Nanobody mutations against a fungal rhamnose mutarotase

A tryptophan on a helix is the most distinctive residue of this site on rhamnose mutarotase from Dikarya, where hydrophobic side chains lie among acidic residues and a glycine-rich loop. The binder is a 126-residue nanobody. All structures and outcomes here are computed predictions, untested by experiment.

Target sequence: MTDHQKNTSTPSREAKRVCQVITIKAKYLDEYKQIHANAWPGVLDGLRRSHIIDFSIHFMPSPPYPATPQSTKHAGGGERDADPIAGLLITTFEYLGDDLEGDMARLAEDEETRRWWKLTDGMQKSLIEGATGSQDGPWWYECEEVFRME

Starting nanobody: QVQLVETGGGLVQPGGSLRLSCTASGFTFKFSLMNWVRQAPGKGLEWLSGISRSGENTYYADSVKGRFTISRDNAKNTLYLQMNSLQPDDTAVYFCAKSKFLLFFSTFGLDRLDYWGQGTQVTVSS

Co-folded model of the target and the binder:
Amino acid sequence: MTDHQKNTSTPSREAKRVCQVITIKAKYLDEYKQIHANAWPGVLDGLRRSHIIDFSIHFMPSPPYPATPQSTKHAGGGERDADPIAGLLITTFEYLGDDLEGDMARLAEDEETRRWWKLTDGMQKSLIEGATGSQDGPWWYECEEVFRME
Amino acid sequence: QVQLVETGGGLVQPGGSLRLSCTASGFTFKFSLMNWVRQAPGKGLEWLSGISRSGENTYYADSVKGRFTISRDNAKNTLYLQMNSLQPDDTAVYFCAKSKFLLFFSTFGLDRLDYWGQGTQVTVSS
């Protein structure tokens, strides 16, 4: 009788959980909800190939914070802000792969995914000063995880 | 394996200029947000500047805004930092750094970096 369990270990669960936030322009909120109710099959396939599961987007209506004179007033740029904000979009998902950077690089080359991101970028406004879109720089703000229970 | 190699450091007088270069390999440079950080003697790391994937958008800490210019050449896998009006307080080891790559996008900052090089010494002294 031989013991075959030697040197076999079950890895601890190390799934990466991501939580990211961005704002949504008021005039696009209904369209945003509609296109996600009918998300393009190629976009969903791209996410699946990237080992992403449990993907959700939540909406928190504006204002997300108590108003202050500084937060309700856009100094120097108020006259150029023609796109009022409806609130926050909050995306969460789990990543189960072992090469996040590789999976994201391949996803970023997918034509249908790039067309989708261009569409949704136009509906959103980043919380990151100076951001111009998802294809070229920071766009979604990544939230720090402060607690998780299995 | 990710490699980042900084060059162009040296001794310069106050008010002088230097141009740092960083050659990248082992990752897809054009998909990465890139950064410059520095560490002065006996001090912690200080984030200085970041640049978007295309190089069209640049970001600076207040301490260097207006004096330093970040740029990149994606065909050569090279990041640059033009430093003008250097002062003794700019004396430090300067590091080229790669931001973590995330699904939708990372931000800039010291806690968002996954790789950096060995650094290049810049000394501003008369």

Numbering is sequential along each chain and follows no antibody scheme. The starting design has no reliable placement on the target.

Introduced into the starting design, S to E at position 52 produces a predicted loss in binding. The nanobody cannot be placed with confidence with either residue at this CDR2 position, so no contacts explain the loss. S52 stays.

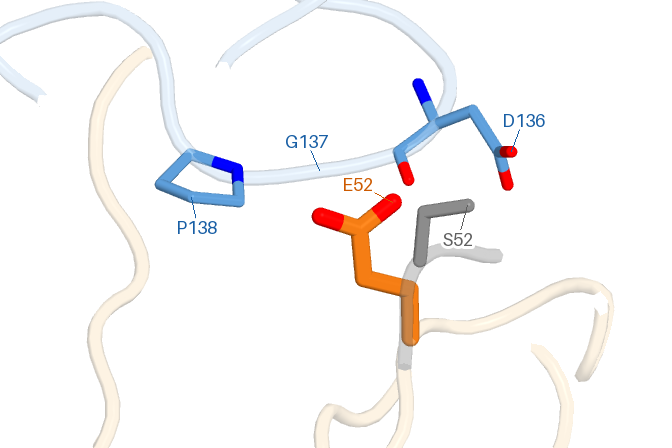
S to E at position 52, with the old side chain gray, the new one orange, and target D136, G137 and P138 blue. The close-ups each come from a single predicted structure, whose polar contacts are dashed; the description keeps to bonds found in a majority of the models.

In this binder, K to R at position 100 is predicted to boost binding. The nanobody now takes a defined position, with R100 in CDR3 forming a salt bridge to target E142, despite the like charge of target K16 nearby. Arginine's broad guanidinium group may reach the carboxylate more readily than lysine's amine. R100 is carried forward.

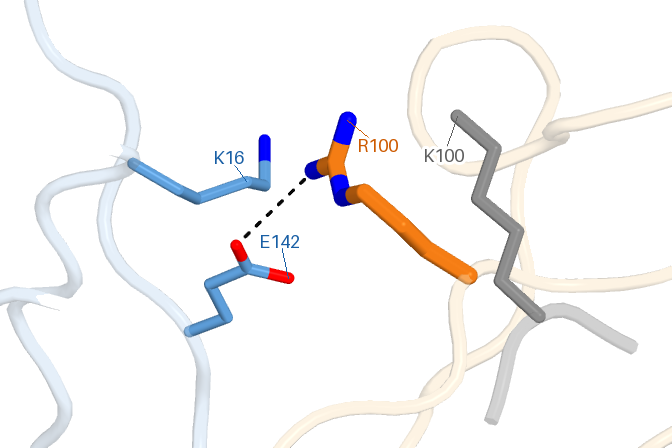
K to R at position 100, with target K16 and E142.

The paired mutations F to M at position 31 and F to V at position 104 boost modelled affinity. In CDR1, F31 lies against target A105 and E109, whereas M31 has no lasting contact. In CDR3, V104 retains target W117 and trades W140 for S134. The nanobody shifts: its R53 moves a hydrogen bond from the backbone of target G137 to that of S134, its Y59 leaves target G130 for P138, and its R100 meets target L100. Both mutations are kept, and neither can be credited alone.

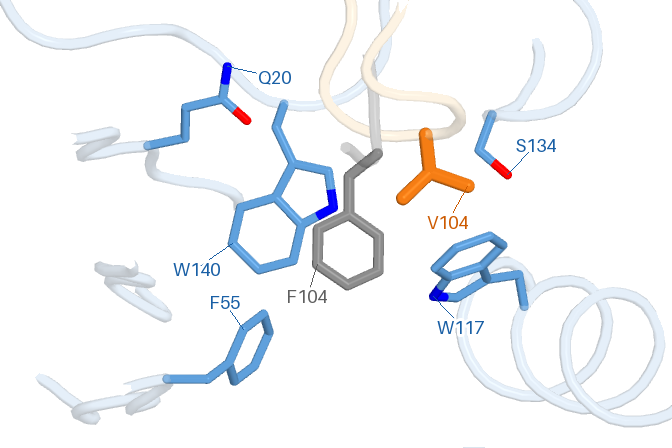
F to V at position 104, with target W117, S134 and W140.

Introduced into the best design so far, E to G at position 56 produces a computed loss in binding. E56 in CDR2 has no stable target contact, and G56 only grazes target D136 as the nanobody shifts. The contacts explain little, though glycine may loosen the loop. E56 stays.

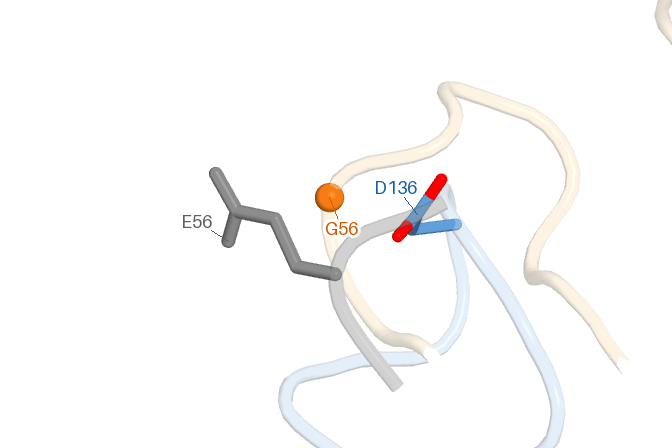
E to G at position 56, with target D136.

In this binder, L to F at position 103 reduces predicted binding. L103 in CDR3 rests against target M104, L107, A108 and W117, while the ring meets F93 and W117 in an altered pose. Binder Y59 and R112 gain hydrogen bonds, but binder F105 loses target F55 and T91, and binder R100 loses target L100. Accommodating the ring here seems to cost neighbouring packing, and the mutation is dropped.

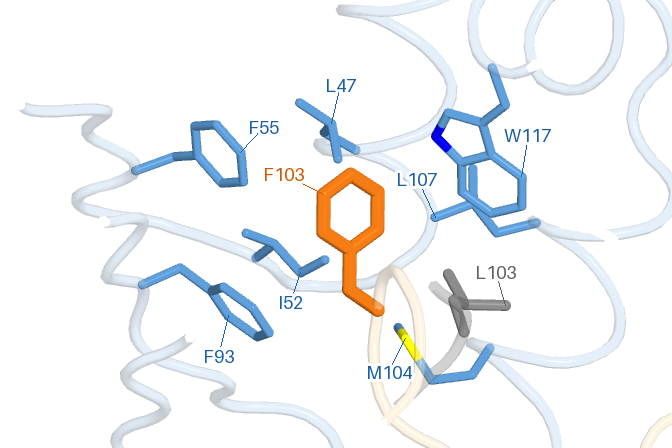
L to F at position 103, with the old binder laid onto the new pose beside target F93, M104, L107 and W117.

The S to V mutation at position 106 severely compromises predicted affinity. S106 in CDR3 only brushes target P138 and W139, yet with valine the nanobody has no dependable placement. The loop may need a small or polar residue here to hold its shape. S106 stays.

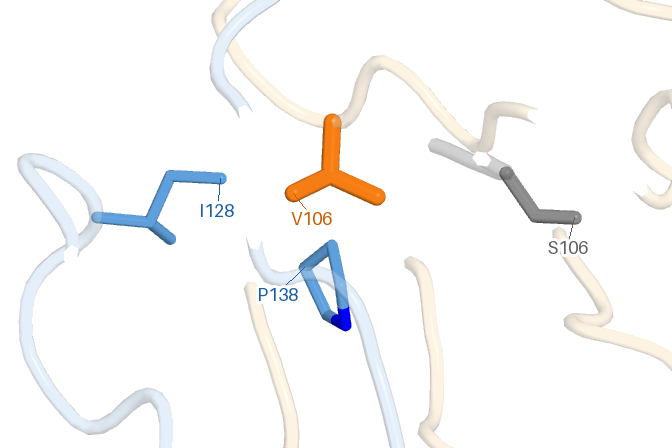
S to V at position 106, with the variant laid onto the earlier pose beside target I128 and P138.

Introduced into the best design so far, F to N at position 101 produces a large predicted gain in binding. The CDR3 phenylalanine covers target E101, M104 and A105, while asparagine keeps only M104. Binder R112 gains a hydrogen bond to the backbone of target E142, although binder F105 loses its backbone bond to target Q20 and binder E56 nears the like charge of target D136. These mixed changes do not explain so large a gain; a smaller, neutral polar residue may better suit this partly acidic helix. N101 is carried forward.

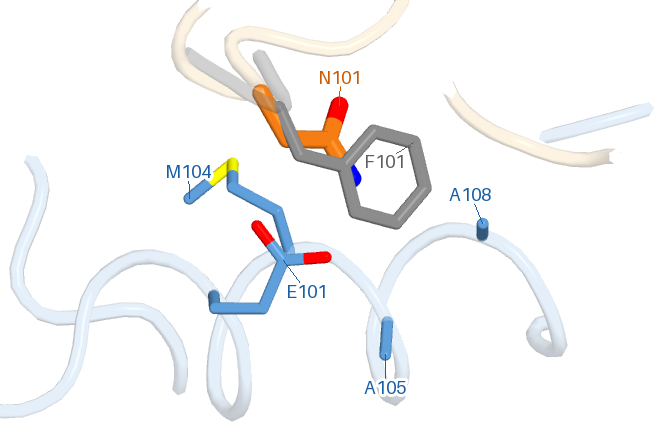
F to N at position 101, with target E101, M104 and A105.

In this updated binder, L to F at position 103 boosts computed binding. The ring keeps leucine's contacts with target L107, A108 and W117, gives up M104, and adds T113 and Q135. Binder F105 retains its packing and also reaches target W117. Only N101 distinguishes this trial from the earlier one with the same mutation, so removing one ring may leave the loop room to seat another. F103 is kept.

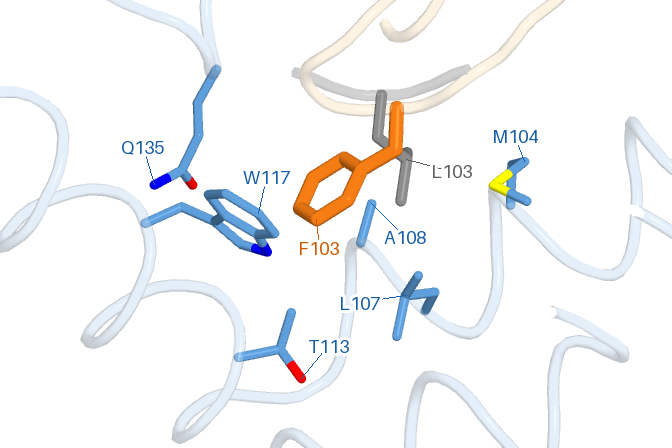
L to F at position 103, with target L107, A108, T113, W117 and Q135.

The R to I mutation at position 53 sharply compromises modelled affinity. Isoleucine preserves this CDR2 residue's backbone hydrogen bonds and packing with target D136, but cannot replace arginine's side-chain bond to the backbone of target Q135. CDR3 contacts also rearrange, with binder F103 losing target L107 and T113. The arginine probably helps set the nanobody's angle on the target, and it stays.

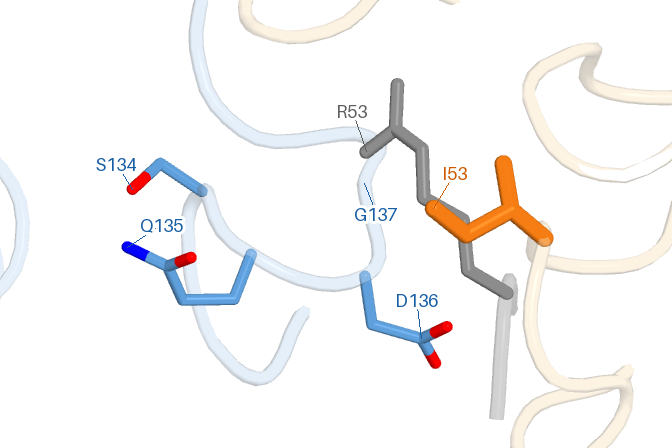
R to I at position 53, with target S134, Q135, D136 and G137.

Introduced into the best design so far, N to E at position 101 produces a predicted loss in binding. Both residues touch target M104, but glutamate brings negative charge toward the target's own E101, which may repel it. Despite some new contacts elsewhere, binder F27 leaves target E101, and target E142 loses its salt bridge with binder R100 and its backbone bond with binder R112. N101 stays.

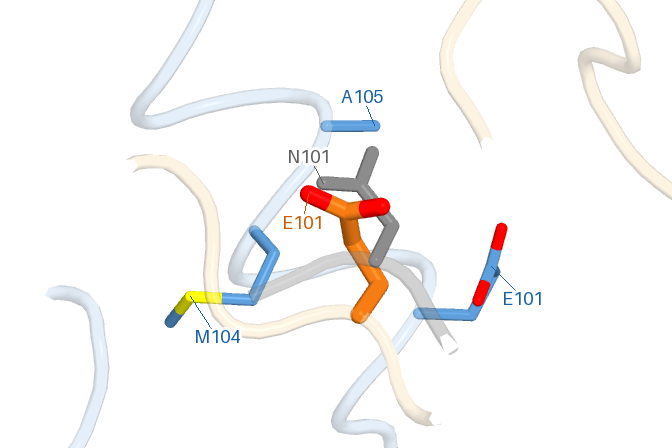
N to E at binder position 101, with target E101, M104 and A105.

In this binder, Y to R at position 59 is expected to reduce binding greatly. Y59 in CDR2 lies against target P138, whereas arginine turns to target E129 and hydrogen bonds to its backbone. Binder F27 again leaves target E101, and binder R112 loses its bond to the backbone of target E142. Aromatic rings stack well on proline, and the new polar contact appears a poor substitute. Y59 stays.

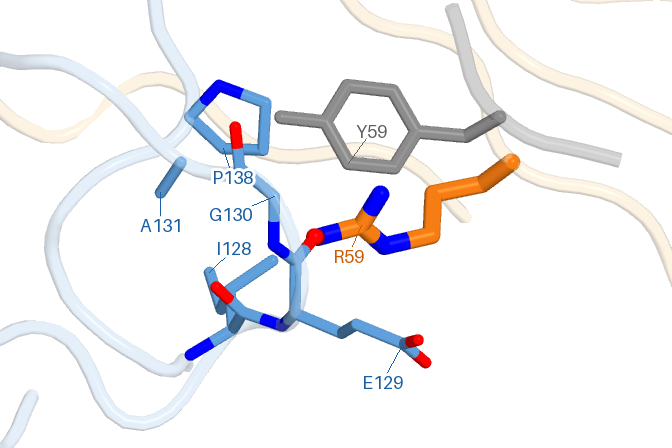
Y to R at position 59, with target E129, G130 and P138.

The F to V mutation at position 105 heavily compromises predicted affinity. F105 in CDR3 fills a pocket lined by target Q20, F55, T91, F93, W117 and W140, while valine only skims W139 and W140. The nanobody shifts, its F103 slides off target A108 and T113, and its R112 loses a salt bridge to target E142. Valine is probably too short for this largely aromatic pocket. F105 stays.

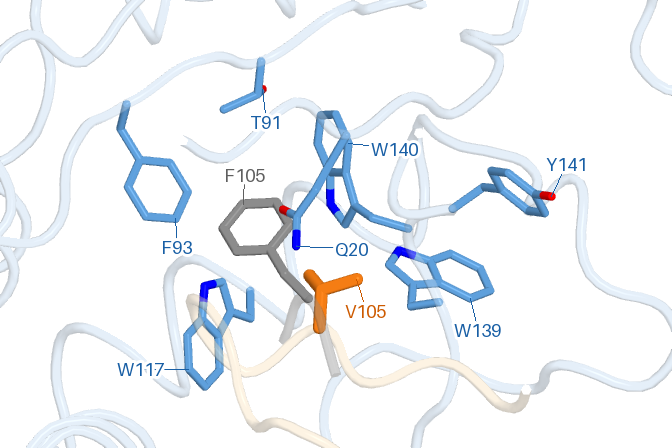
F to V at position 105, with target Q20, T91, F93, W117, W139 and W140.

Introduced into the best design so far, R to P at position 53 produces a large computed loss in binding, and no reliable complex emerges. Proline lacks the side chain that bonds to target Q135, has no backbone amide hydrogen, and constrains the loop, which may also upset the backbone pairing with target D136. R53 stays.

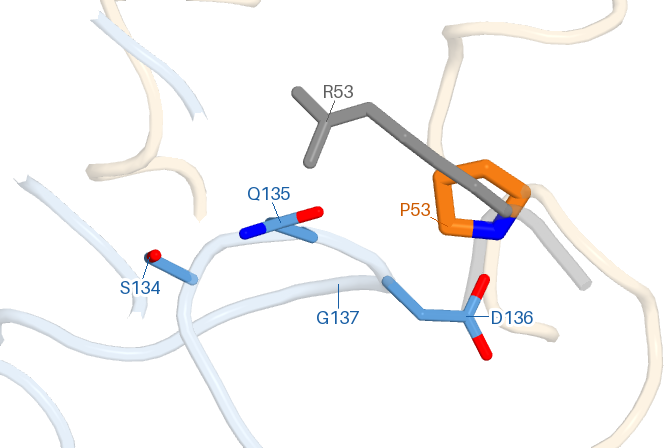
R to P at position 53, with target S134, Q135, D136 and G137.

In this binder, F to N at position 105 strongly reduces modelled binding. All the ring's packing disappears, and N105 makes only a backbone hydrogen bond to target Q20. Binder F103 again loses target A108 and T113. Since both a small polar and a small hydrophobic residue fare badly, the pocket seems to need the ring's bulk and shape. F105 stays.

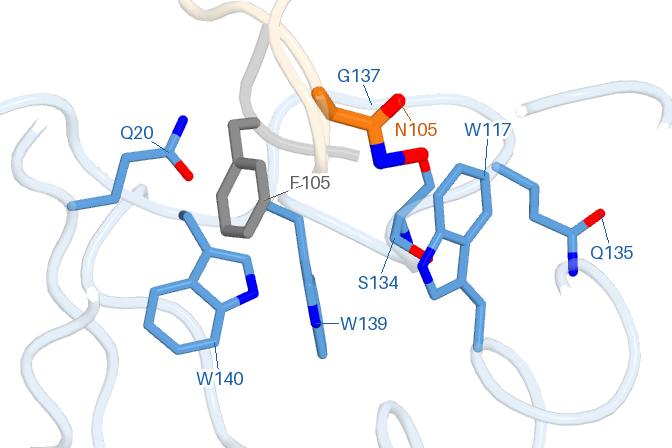
F to N at position 105, with target Q20, W117 and W140.

The R to K mutation at position 100 greatly compromises expected affinity. The salt bridge from this position to target E142 disappears, lysine finds no steady partner, and binder F27 leaves target E101. This reversal agrees with the earlier trial here and suggests that arginine's geometry matters beyond its charge. R100 stays.

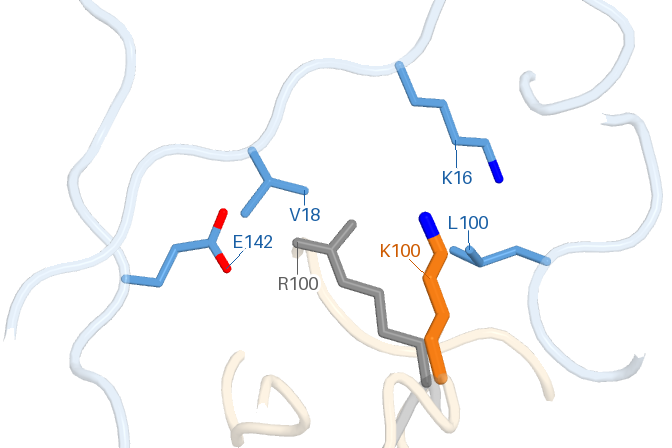
R to K at position 100, with target K16, V18, L100 and E142.

Introduced into the best design so far, F to S at position 103 produces a large predicted loss in binding. The nanobody can no longer be placed with confidence. Serine is presumably too small and polar to cover the helical surface around target L107, A108, T113 and W117. F103 stays.

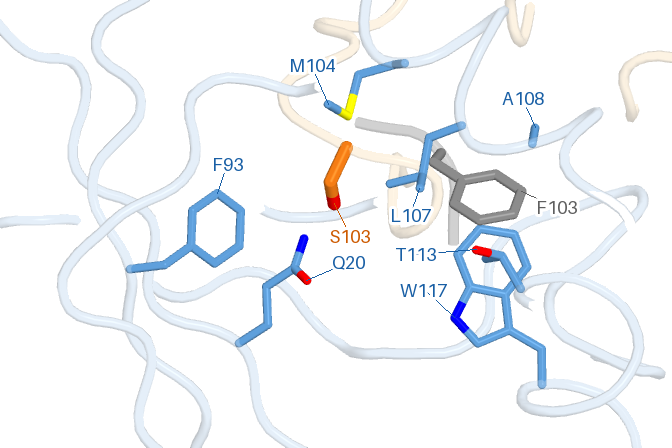
F to S at position 103, with target L107, A108, T113 and W117.

The best design overall comes from the eighth trial and carries M31, R100, N101, F103 and V104. It is predicted to bind far better than the start, with a confidently modelled interface.

Final nanobody: QVQLVETGGGLVQPGGSLRLSCTASGFTFKMSLMNWVRQAPGKGLEWLSGISRSGENTYYADSVKGRFTISRDNAKNTLYLQMNSLQPDDTAVYFCAKSRNLFVFSTFGLDRLDYWGQGTQVTVSS

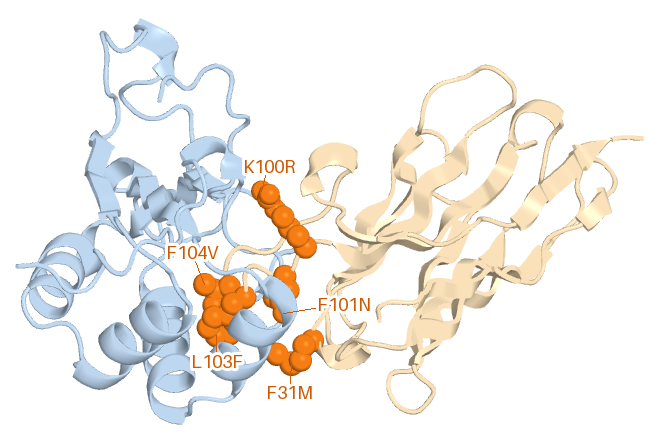
The final complex, with the target pale blue, the binder pale orange, and side chains that differ from the start as orange spheres.

The predictions favor a binder with a hydrophobic CDR3 around target W117: phenylalanine at position 105 in the aromatic pocket, and a large hydrophobic residue at 103 against the helices. Phenylalanine beats leucine at 103 when position 101 is asparagine, but not when it is phenylalanine. Binder V104 also meets target W117, though its own contribution is untested. Around this core, they favor arginine at 100, joining binder R112 on target E142, and a neutral polar residue at 101. In CDR2, they favor arginine at 53 for the backbone of target Q135 and tyrosine at 59 against target P138, while binder S52, S54 and N57 hydrogen bond to target D136.

The predictions disfavor small residues at binder positions 103 and 105, lysine at 100, glutamate or phenylalanine at 101, isoleucine or proline at 53, and arginine at 59. Glutamate at 52, glycine at 56 and valine at 106 also fare worse, and the last two show that a position with little target contact is not necessarily free to change.